Interviewer: What is the target?

Designer: A C40 family peptidase from Bacillota, possibly just one domain of it.

Interviewer: Here is the target sequence: MFRAAVCEQARKYMGTEYRWGGKSGRGIDCSGLVSSAYMQCGVLIYRDASIVEGWPMHEVPFEEKKPGDALFFPGHVALYLGGGRYIHSTGAAVSGGVVLNSLDPADPLYREDLVKCLNAVGSIF

And the starting binder, a 65-residue minibinder: RGLSEADKAEMLAMLAEALKNGETPEQIIDRLFAIFGEPVRQSQASMEFFTQPLIEYRKAYKAAN

Computed backbone of the complex, before any changes:
């Protein structure tokens, strides 16, 4: 399935260091992770952390999010994996780089700061 | 080098048939990826092979459904 393929490509970057403007295993930024995963599956999405007319991503309701959709925050983007979890490249001081976090308060990986500022969910479907 | 013009024609034919059958964008991309996903991975120029056709498909699908 296409959604699973995008998620699998993103998971290959786990542990990669955050690097502003990065798109490689040597360092990758937030939008670089999501766009690289899609590009390896044959779909070019907008490079920066935003939904832009004329590109494949479009906004969908939060309650309709599915694996492979993008979670948008002010200046930041993550790839939703399902089950409340997402993968993203973050510069956060604790670990910095490609990590898993969660939208679910019951999950140890929960990031309340991000949940409070989530502003859009994007889908190419 | 990427996918051939014949591959592109096949993809476009599949999209036209899918629209007639009322397939969702998700349904048709899964079928396209099953056929063309491996060749797409093998070529830099083909890394956007699905991009514009899917944008246009989604618009057509929404207008018809």
């Amino acid at each position: 399935m296409f959604r699973a393929a995008v998620c699998e490509q993103a998971r290959k970057y786990m542990g990669t260091e955050y690097r502003w403007g990065g798109k490689s295993g040597r360092g990758i930024d937030c939008s670089g992770l999501v766009s690289s995963a899609y590009m390896q599956c044959g779909v070019l999405i907008y490079r920066d952390a935003s939904i832009v007319e004329g590109w494949p991503m479009h906004e969908v309701p939060f309650e309709e999010k599915k694996p492979g959709d993008a979670l948008f925050f002010p200046g930041h983007v993550a790839l939703y994996l399902g089950g409340g979890r997402y993968i993203h490249s973050t510069g956060a001081a604790v670990s910095g780089g490609v990590v898993l976090n969660s939208l679910d308060p019951a999950d140890p990986l929960y990031r309340e700061d991000l949940v409070k500022c989530l502003n859009a969910v994007g889908s190419i479907f | 080098r990427g996918l051939s013009e014949a591959d592109k024609a096949e993809m476009l034919a599949m999209l036209a048939e899918a629209l007639k059958n009322g397939e969702t964008p998700e349904q048709i991309i899964d079928r396209l990826f099953a056929i063309f996903g491996e060749p797409v991975r093998q070529s830099q120029a083909s890394m956007e092979f699905f991009t514009q056709p899917l944008i246009e498909y989604r618009k057509a699908y929404k207008a018809a459904n």

Where does it sit?

Designer: Its second helix lies against both ends of the target chain, around Phe2 and Phe125. Its third follows the target's Met39 to Leu44 stretch and reaches Trp55, Pro56 and His58. All structures and outcomes here are computed, and none has been measured.

Interviewer: Is the Asp30→Lys variant a weaker or stronger partner for the target?

Designer: Weaker, the prediction says. Asp30, in helix 2, rests against the target's Met1 and hydrogen-bonds to its Phe2 backbone. The variant cannot be placed reliably. Lysine cannot accept that bond, and its positive charge probably suits the target's amino terminus poorly.

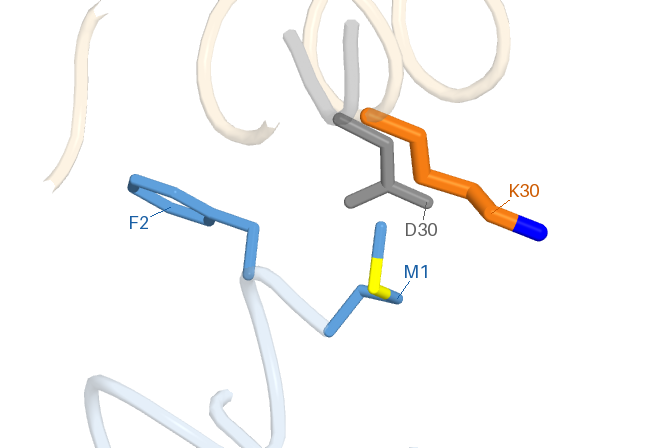
Asp30→Lys near the target's Met1 and Phe2, with the old side chain gray, the new one orange and target residues blue. These views use one predicted model apiece and draw its polar contacts as dashes; the text goes by what most predictions agree on, which may be fewer bonds.

Interviewer: Does Glu26→Arg/Phe49→Val bind more tightly than the running best, still the starting design?

Designer: No, far less tightly in the model, with no dependable pose. Glu26, in helix 2, touches the target's Phe125 and forms a salt bridge with its Arg3, which arginine would likely repel. Phe49, in helix 3, bonds backbone to backbone with the target's Gly42. Either substitution could contribute.

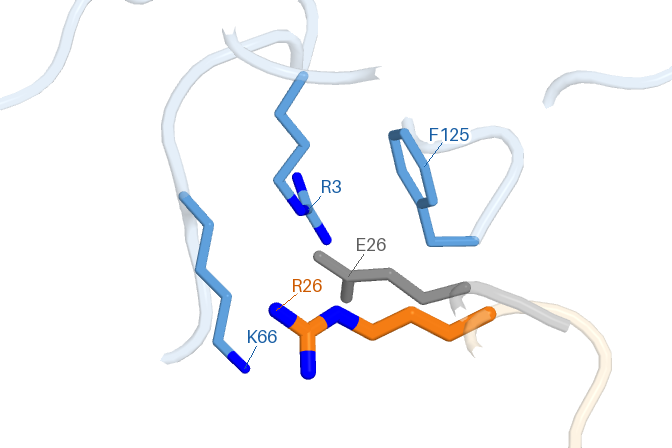
Glu26→Arg with the target's Arg3, Lys66 and Phe125.

Interviewer: Is Ile29→Val/Asp30→Tyr/Thr51→Trp an upgrade?

Designer: No, a large predicted downgrade, and the pose is uncertain. Valine shortens a side chain lying against the target's Phe2 and Phe125, and tyrosine removes Asp30's carboxylate. Thr51, in helix 3, hydrogen-bonds to the target's Leu44 backbone and nestles against its Leu44 and Pro56, where tryptophan may be too bulky. The effects cannot be separated.

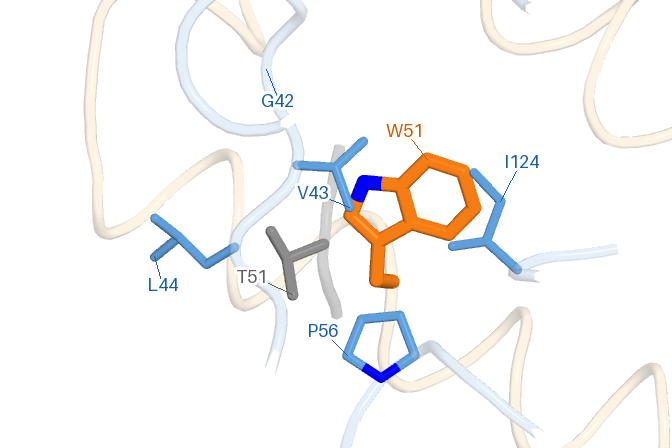
Thr51→Trp with the target's Gly42 to Leu44, Pro56 and Ile124.

Interviewer: Is Leu54→Val a weaker or stronger partner?

Designer: Apparently neither, by prediction. This helix 3 residue goes from grazing the target's Val43 to grazing its Ile124. The binder's Phe50 leaves the target's Val43, and Thr51 leaves its Pro56, at no evident cost. We keep leucine.

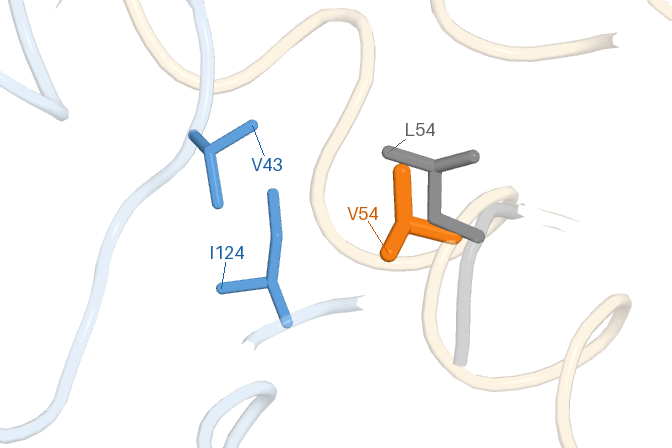
Leu54→Val with the target's Val43 and Ile124.

Interviewer: Does Arg58→Lys tighten binding?

Designer: No, it is expected to bind just as tightly. Arg58, in helix 3, hydrogen-bonds to the target's His58 and Phe125 backbone. Lysine keeps the His58 bond but uses the backbones of the target's Pro56 and Ile124. Either long hydrogen-bond donor seems to serve, and arginine stays.

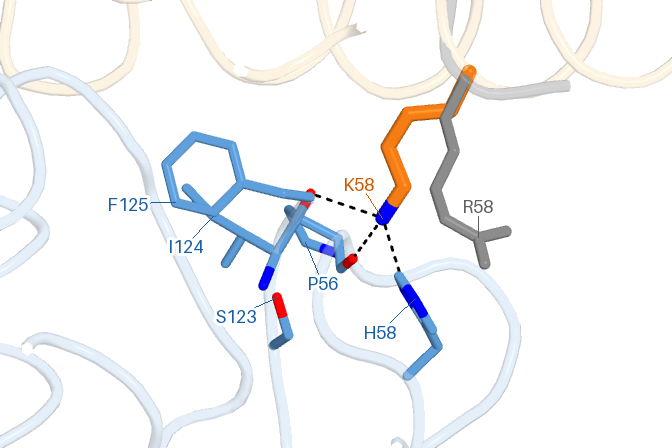
Arg58→Lys with the target's Pro56, His58 and Ser123 to Phe125.

Interviewer: Is Ile29→Thr/Arg41→Gln/Phe50→Glu an upgrade?

Designer: No, a severe computed downgrade, with no trustworthy placement. Arg41, in helix 2, only skims the target's Gln40. But Ile29 meets the target's Phe2 and Phe125, and Phe50, in helix 3, covers its Cys41 to Val43. Polar side chains probably suit these greasy surfaces badly, though no single substitution can be blamed.

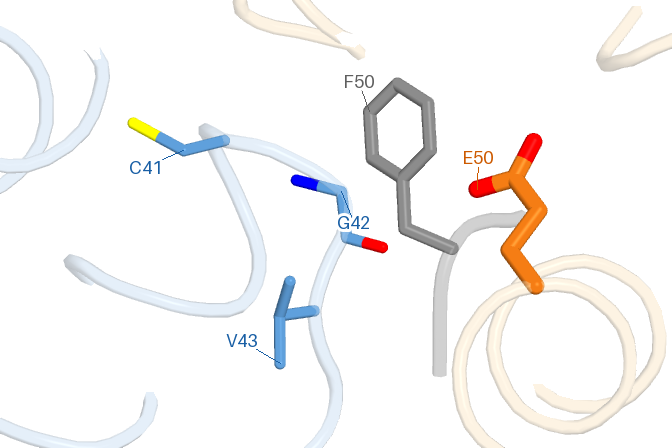
Phe50→Glu with the target's Cys41, Gly42 and Val43.

Interviewer: Does Glu48→Gln make a weaker or stronger partner?

Designer: Neither, it appears from the model. Both side chains, in helix 3, just brush the target's Gly42 and Leu44, so the charge seems unimportant.

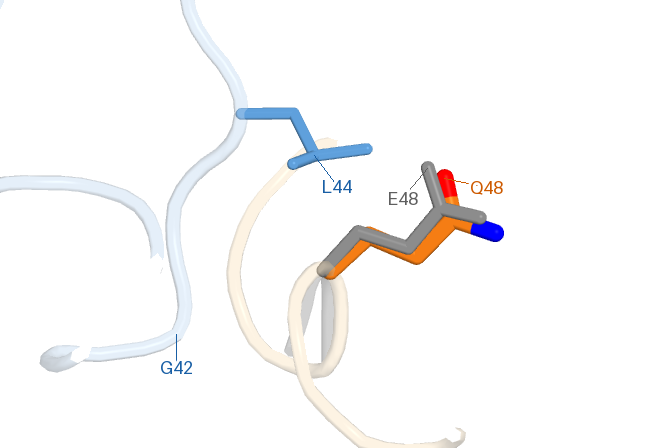
Glu48→Gln with the target's Gly42 and Leu44.

Interviewer: Does Glu48→Leu bind more tightly than the running best?

Designer: No, predicted binding is about as tight. Leucine settles against the target's Leu44, a natural hydrophobic pairing, but the binder's Phe49 loses its backbone bond to the target's Gly42. These may cancel, and the starting design stands.

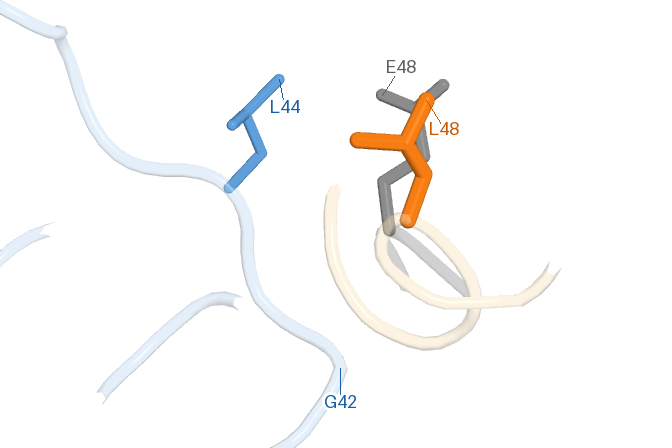
Glu48→Leu with the target's Gly42 and Leu44.

Interviewer: Is Ile29→Met an upgrade?

Designer: Yes, a predicted upgrade, and it becomes the running best. Methionine meets the same target rings, Phe2 and Phe125, and being flexible and unbranched may fit them better. The binder's Leu54 also gains contact with the target's Ile124, while Arg58 trades its bond to the target's His58 for one to the Pro56 backbone.

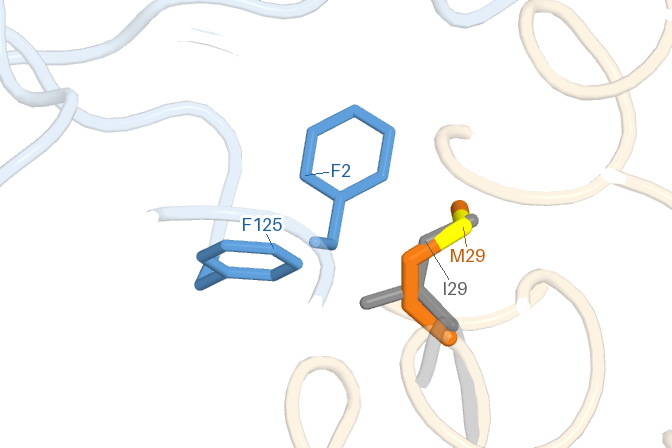
Ile29→Met with the target's Phe2 and Phe125.

Interviewer: Is Met29→Phe a weaker or stronger partner?

Designer: Weaker, as modelled, so methionine stays. The ring keeps the target's Phe2 and Phe125 and reaches its Val43, but the binder's Phe50 loses the target's Cys41 and Val43. In this background, the ring may crowd its neighbour.

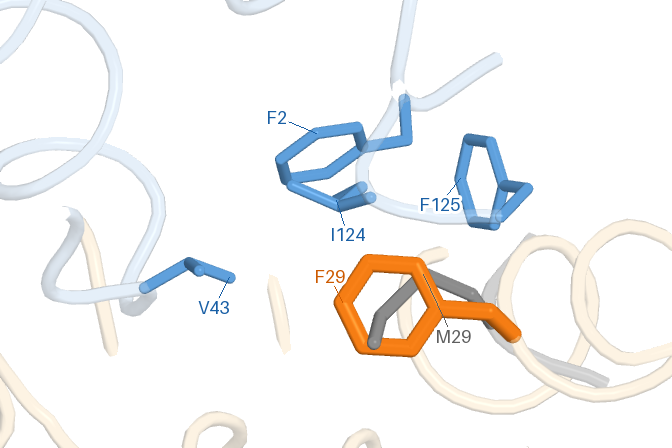
Met29→Phe with the target's Phe2, Val43, Ile124 and Phe125.

Interviewer: Does Met47→Lys bind more tightly?

Designer: Yes, more tightly by prediction, and we carry it forward. Met47, in helix 3, touches the target's Met39 and bonds backbone to backbone with its Val43. Lysine gives up that bond, keeps Met39, and lies against and hydrogen-bonds to the target's Gln40. Its polar tip plausibly helps in this pose.

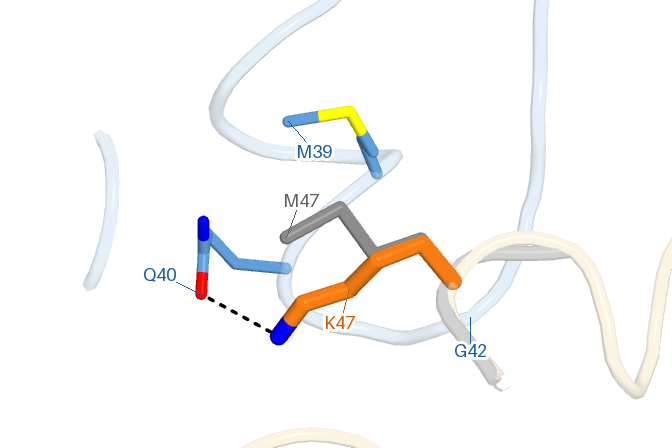
Met47→Lys with the target's Met39, Gln40 and Gly42.

Interviewer: Is Ala45→Glu an upgrade?

Designer: No, more of a sidegrade in the calculation, so alanine remains. Neither side chain at this helix 3 position has lasting contact with the target.

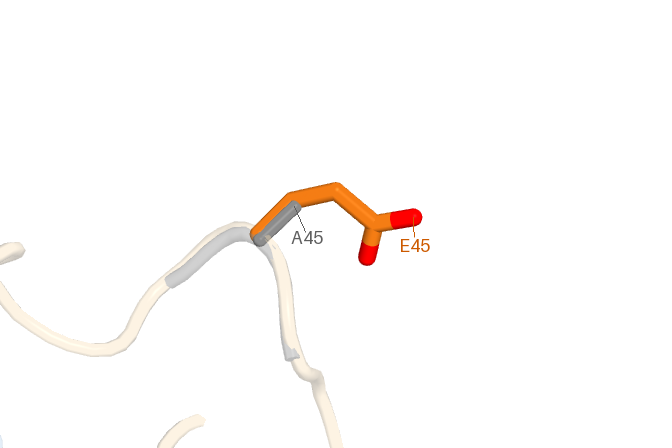
Ala45→Glu, with no target residue close enough to draw.

Interviewer: Is Arg1→Ser/Ala34→Glu a weaker or stronger partner?

Designer: Stronger, the model suggests, and both join the running best. The binder's first residue stays clear of the target either way. In helix 2, Ala34 hardly reaches the target's Met1, whereas glutamate rests against it. An acid may suit that amino terminus, but neither substitution is tested alone.

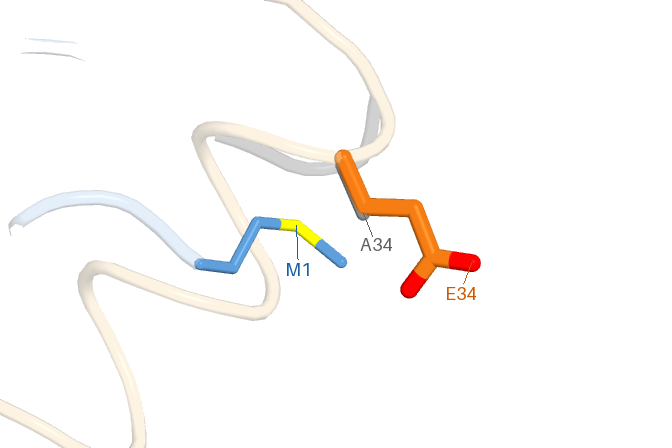
Ala34→Glu with the target's Met1.

Interviewer: Does Ala6→Glu/Met29→Phe/Pro53→Gln bind more tightly than the running best?

Designer: Yes, it is predicted to, and all three are kept. Positions 6, in helix 1, and 53, in helix 3, have no stable target contact before or after. Unlike methionine, Phe29 only grazes the target's Phe125. The binder's Val40 now meets the target's Gly42, and Arg41 its Gln40 and Cys41. Meanwhile, the binder's Lys47 and Phe49 lose their hydrogen bonds, and Phe50 leaves the target's Cys41.

Interviewer: But Met29→Phe alone is a predicted loss.

Designer: In the earlier background, yes. Replacing a proline might relax helix 3 and shift the fit, but the contacts don't settle the cause.

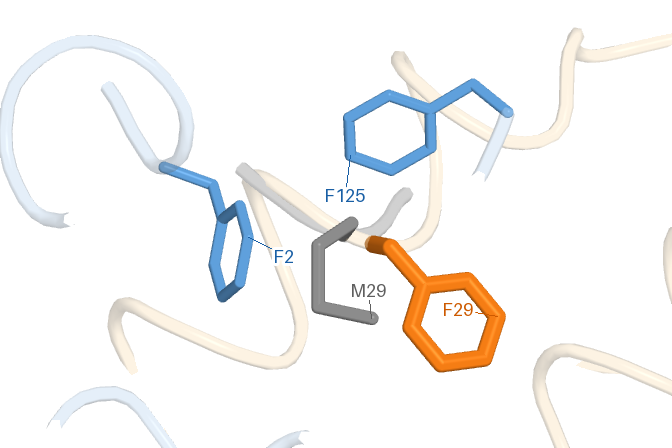
Met29→Phe with the target's Phe2 and Phe125.

Interviewer: Is Lys47→Met an upgrade?

Designer: No, a predicted sidegrade, and lysine stays. Both lie along the target's Met39, Gly42 and Leu44. With the bond to the target's Gln40 already gone, lysine may be contributing mainly its hydrocarbon stem, which methionine can match.

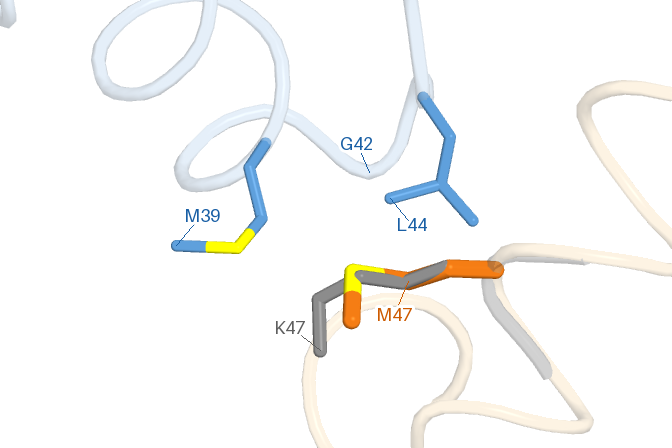
Lys47→Met with the target's Met39, Gly42 and Leu44.

Interviewer: Is Lys47→Met/Glu48→Arg a weaker or stronger partner?

Designer: Apparently neither, as computed, so it isn't adopted. Methionine keeps lysine's contacts, and arginine leans on the target's Leu44 as glutamate now does. Other contacts shuffle, with the binder's Thr51 no longer packed against that leucine. Again, charge at 48 seems to matter little.

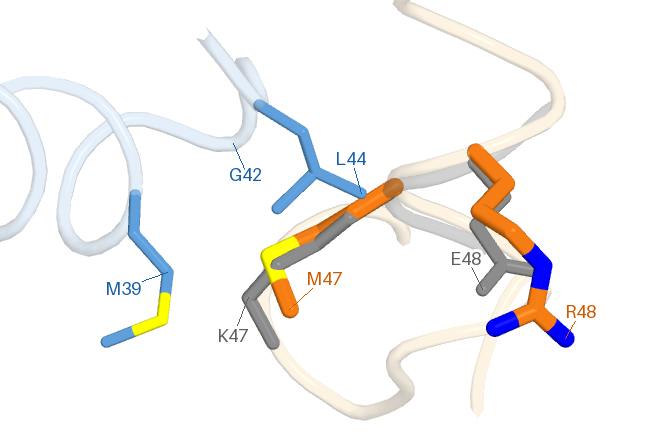
Lys47→Met/Glu48→Arg with the target's Met39, Gly42 and Leu44.

Interviewer: Does Phe33→Arg/Arg41→Ile/Phe50→Leu tighten binding?

Designer: No, predicted binding is far looser, and no convincing pose emerges. Phe33, in helix 2, sits among the target's Met1, Phe2, Ala5 and Cys41, a largely nonpolar patch where a charge would probably be costly. But Arg41, against the target's Gln40 and Cys41, and Phe50, against its Val43, change too, so the cause is unresolved.

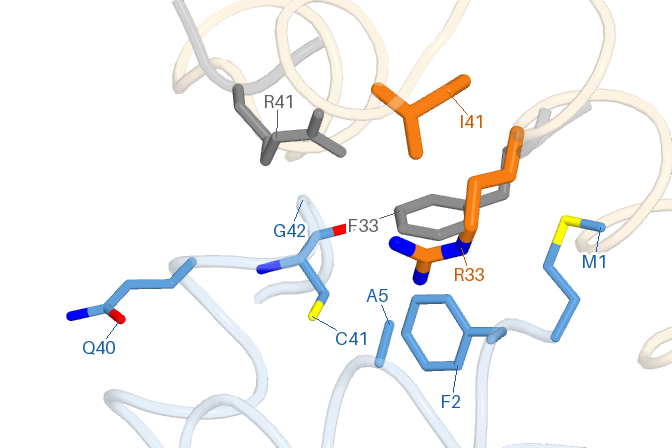
Phe33→Arg/Arg41→Ile laid onto the earlier design's pose, with the target's Met1, Phe2, Ala5 and Gln40 to Gly42.

Interviewer: Is Lys47→Ile an upgrade?

Designer: No, another sidegrade in the model. Isoleucine keeps the target's Gly42 and Leu44 and swaps its Met39 for Val43, while the binder's Glu48 loses the target's Leu44. The position seems tolerant in this background, and lysine stays.

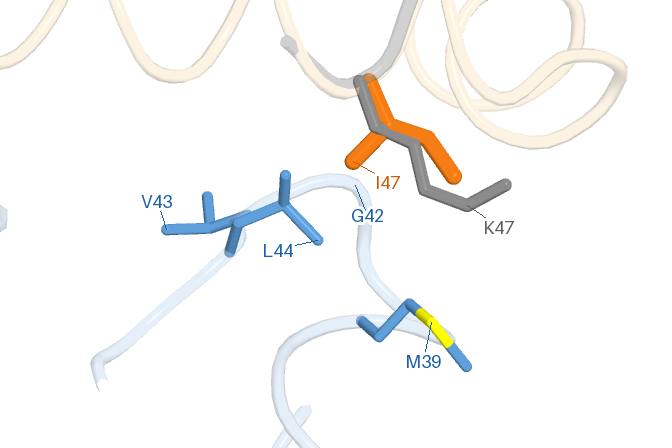
Lys47→Ile with the target's Met39 and Gly42 to Leu44.

Interviewer: Which design is best overall?

Designer: The one carrying Arg1→Ser/Ala6→Glu/Ile29→Phe/Ala34→Glu/Met47→Lys/Pro53→Gln. It is predicted to bind far better than the start, with a confidently modelled interface.

Its sequence is: SGLSEEDKAEMLAMLAEALKNGETPEQIFDRLFEIFGEPVRQSQASKEFFTQQLIEYRKAYKAAN

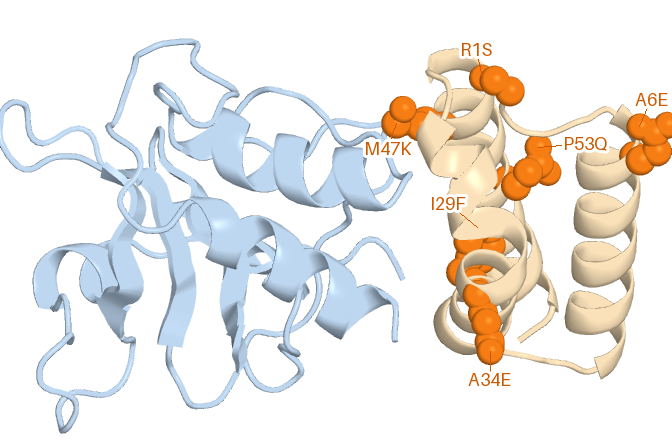
The final complex, with the target pale blue, the binder pale orange and side chains that differ from the start as orange spheres.

Interviewer: So what does this target want from a binder?

Designer: On helix 2, the predictions favor acids facing the start of the target chain: Glu26 pairing with its Arg3 and Lys66, Asp30 bonding to its Phe2 backbone, and perhaps Glu34 beside its Met1. They favor nonpolar cover too, with Pro25 on the target's Phe125 and Phe33 among its Met1, Phe2, Ala5 and Cys41. Position 29 does best with a sizeable hydrophobic residue, the choice depending on the background.

On helix 3, they favor Phe50 against the target's Val43, a small hydrogen-bonding Thr51 at its Leu44, hydrophobic residues at 54 and 55 toward its Ile124, Phe125, Trp55 and Pro56, and arginine or lysine at 58 for its His58. Positions 45 and 48 look permissive, as does 47 in the final background.

Avoid lysine at 30. Positive charge at 26, polar or charged residues at 29, 33 and 50, and bulk at 51 also look risky, though those warnings come only from combined substitutions.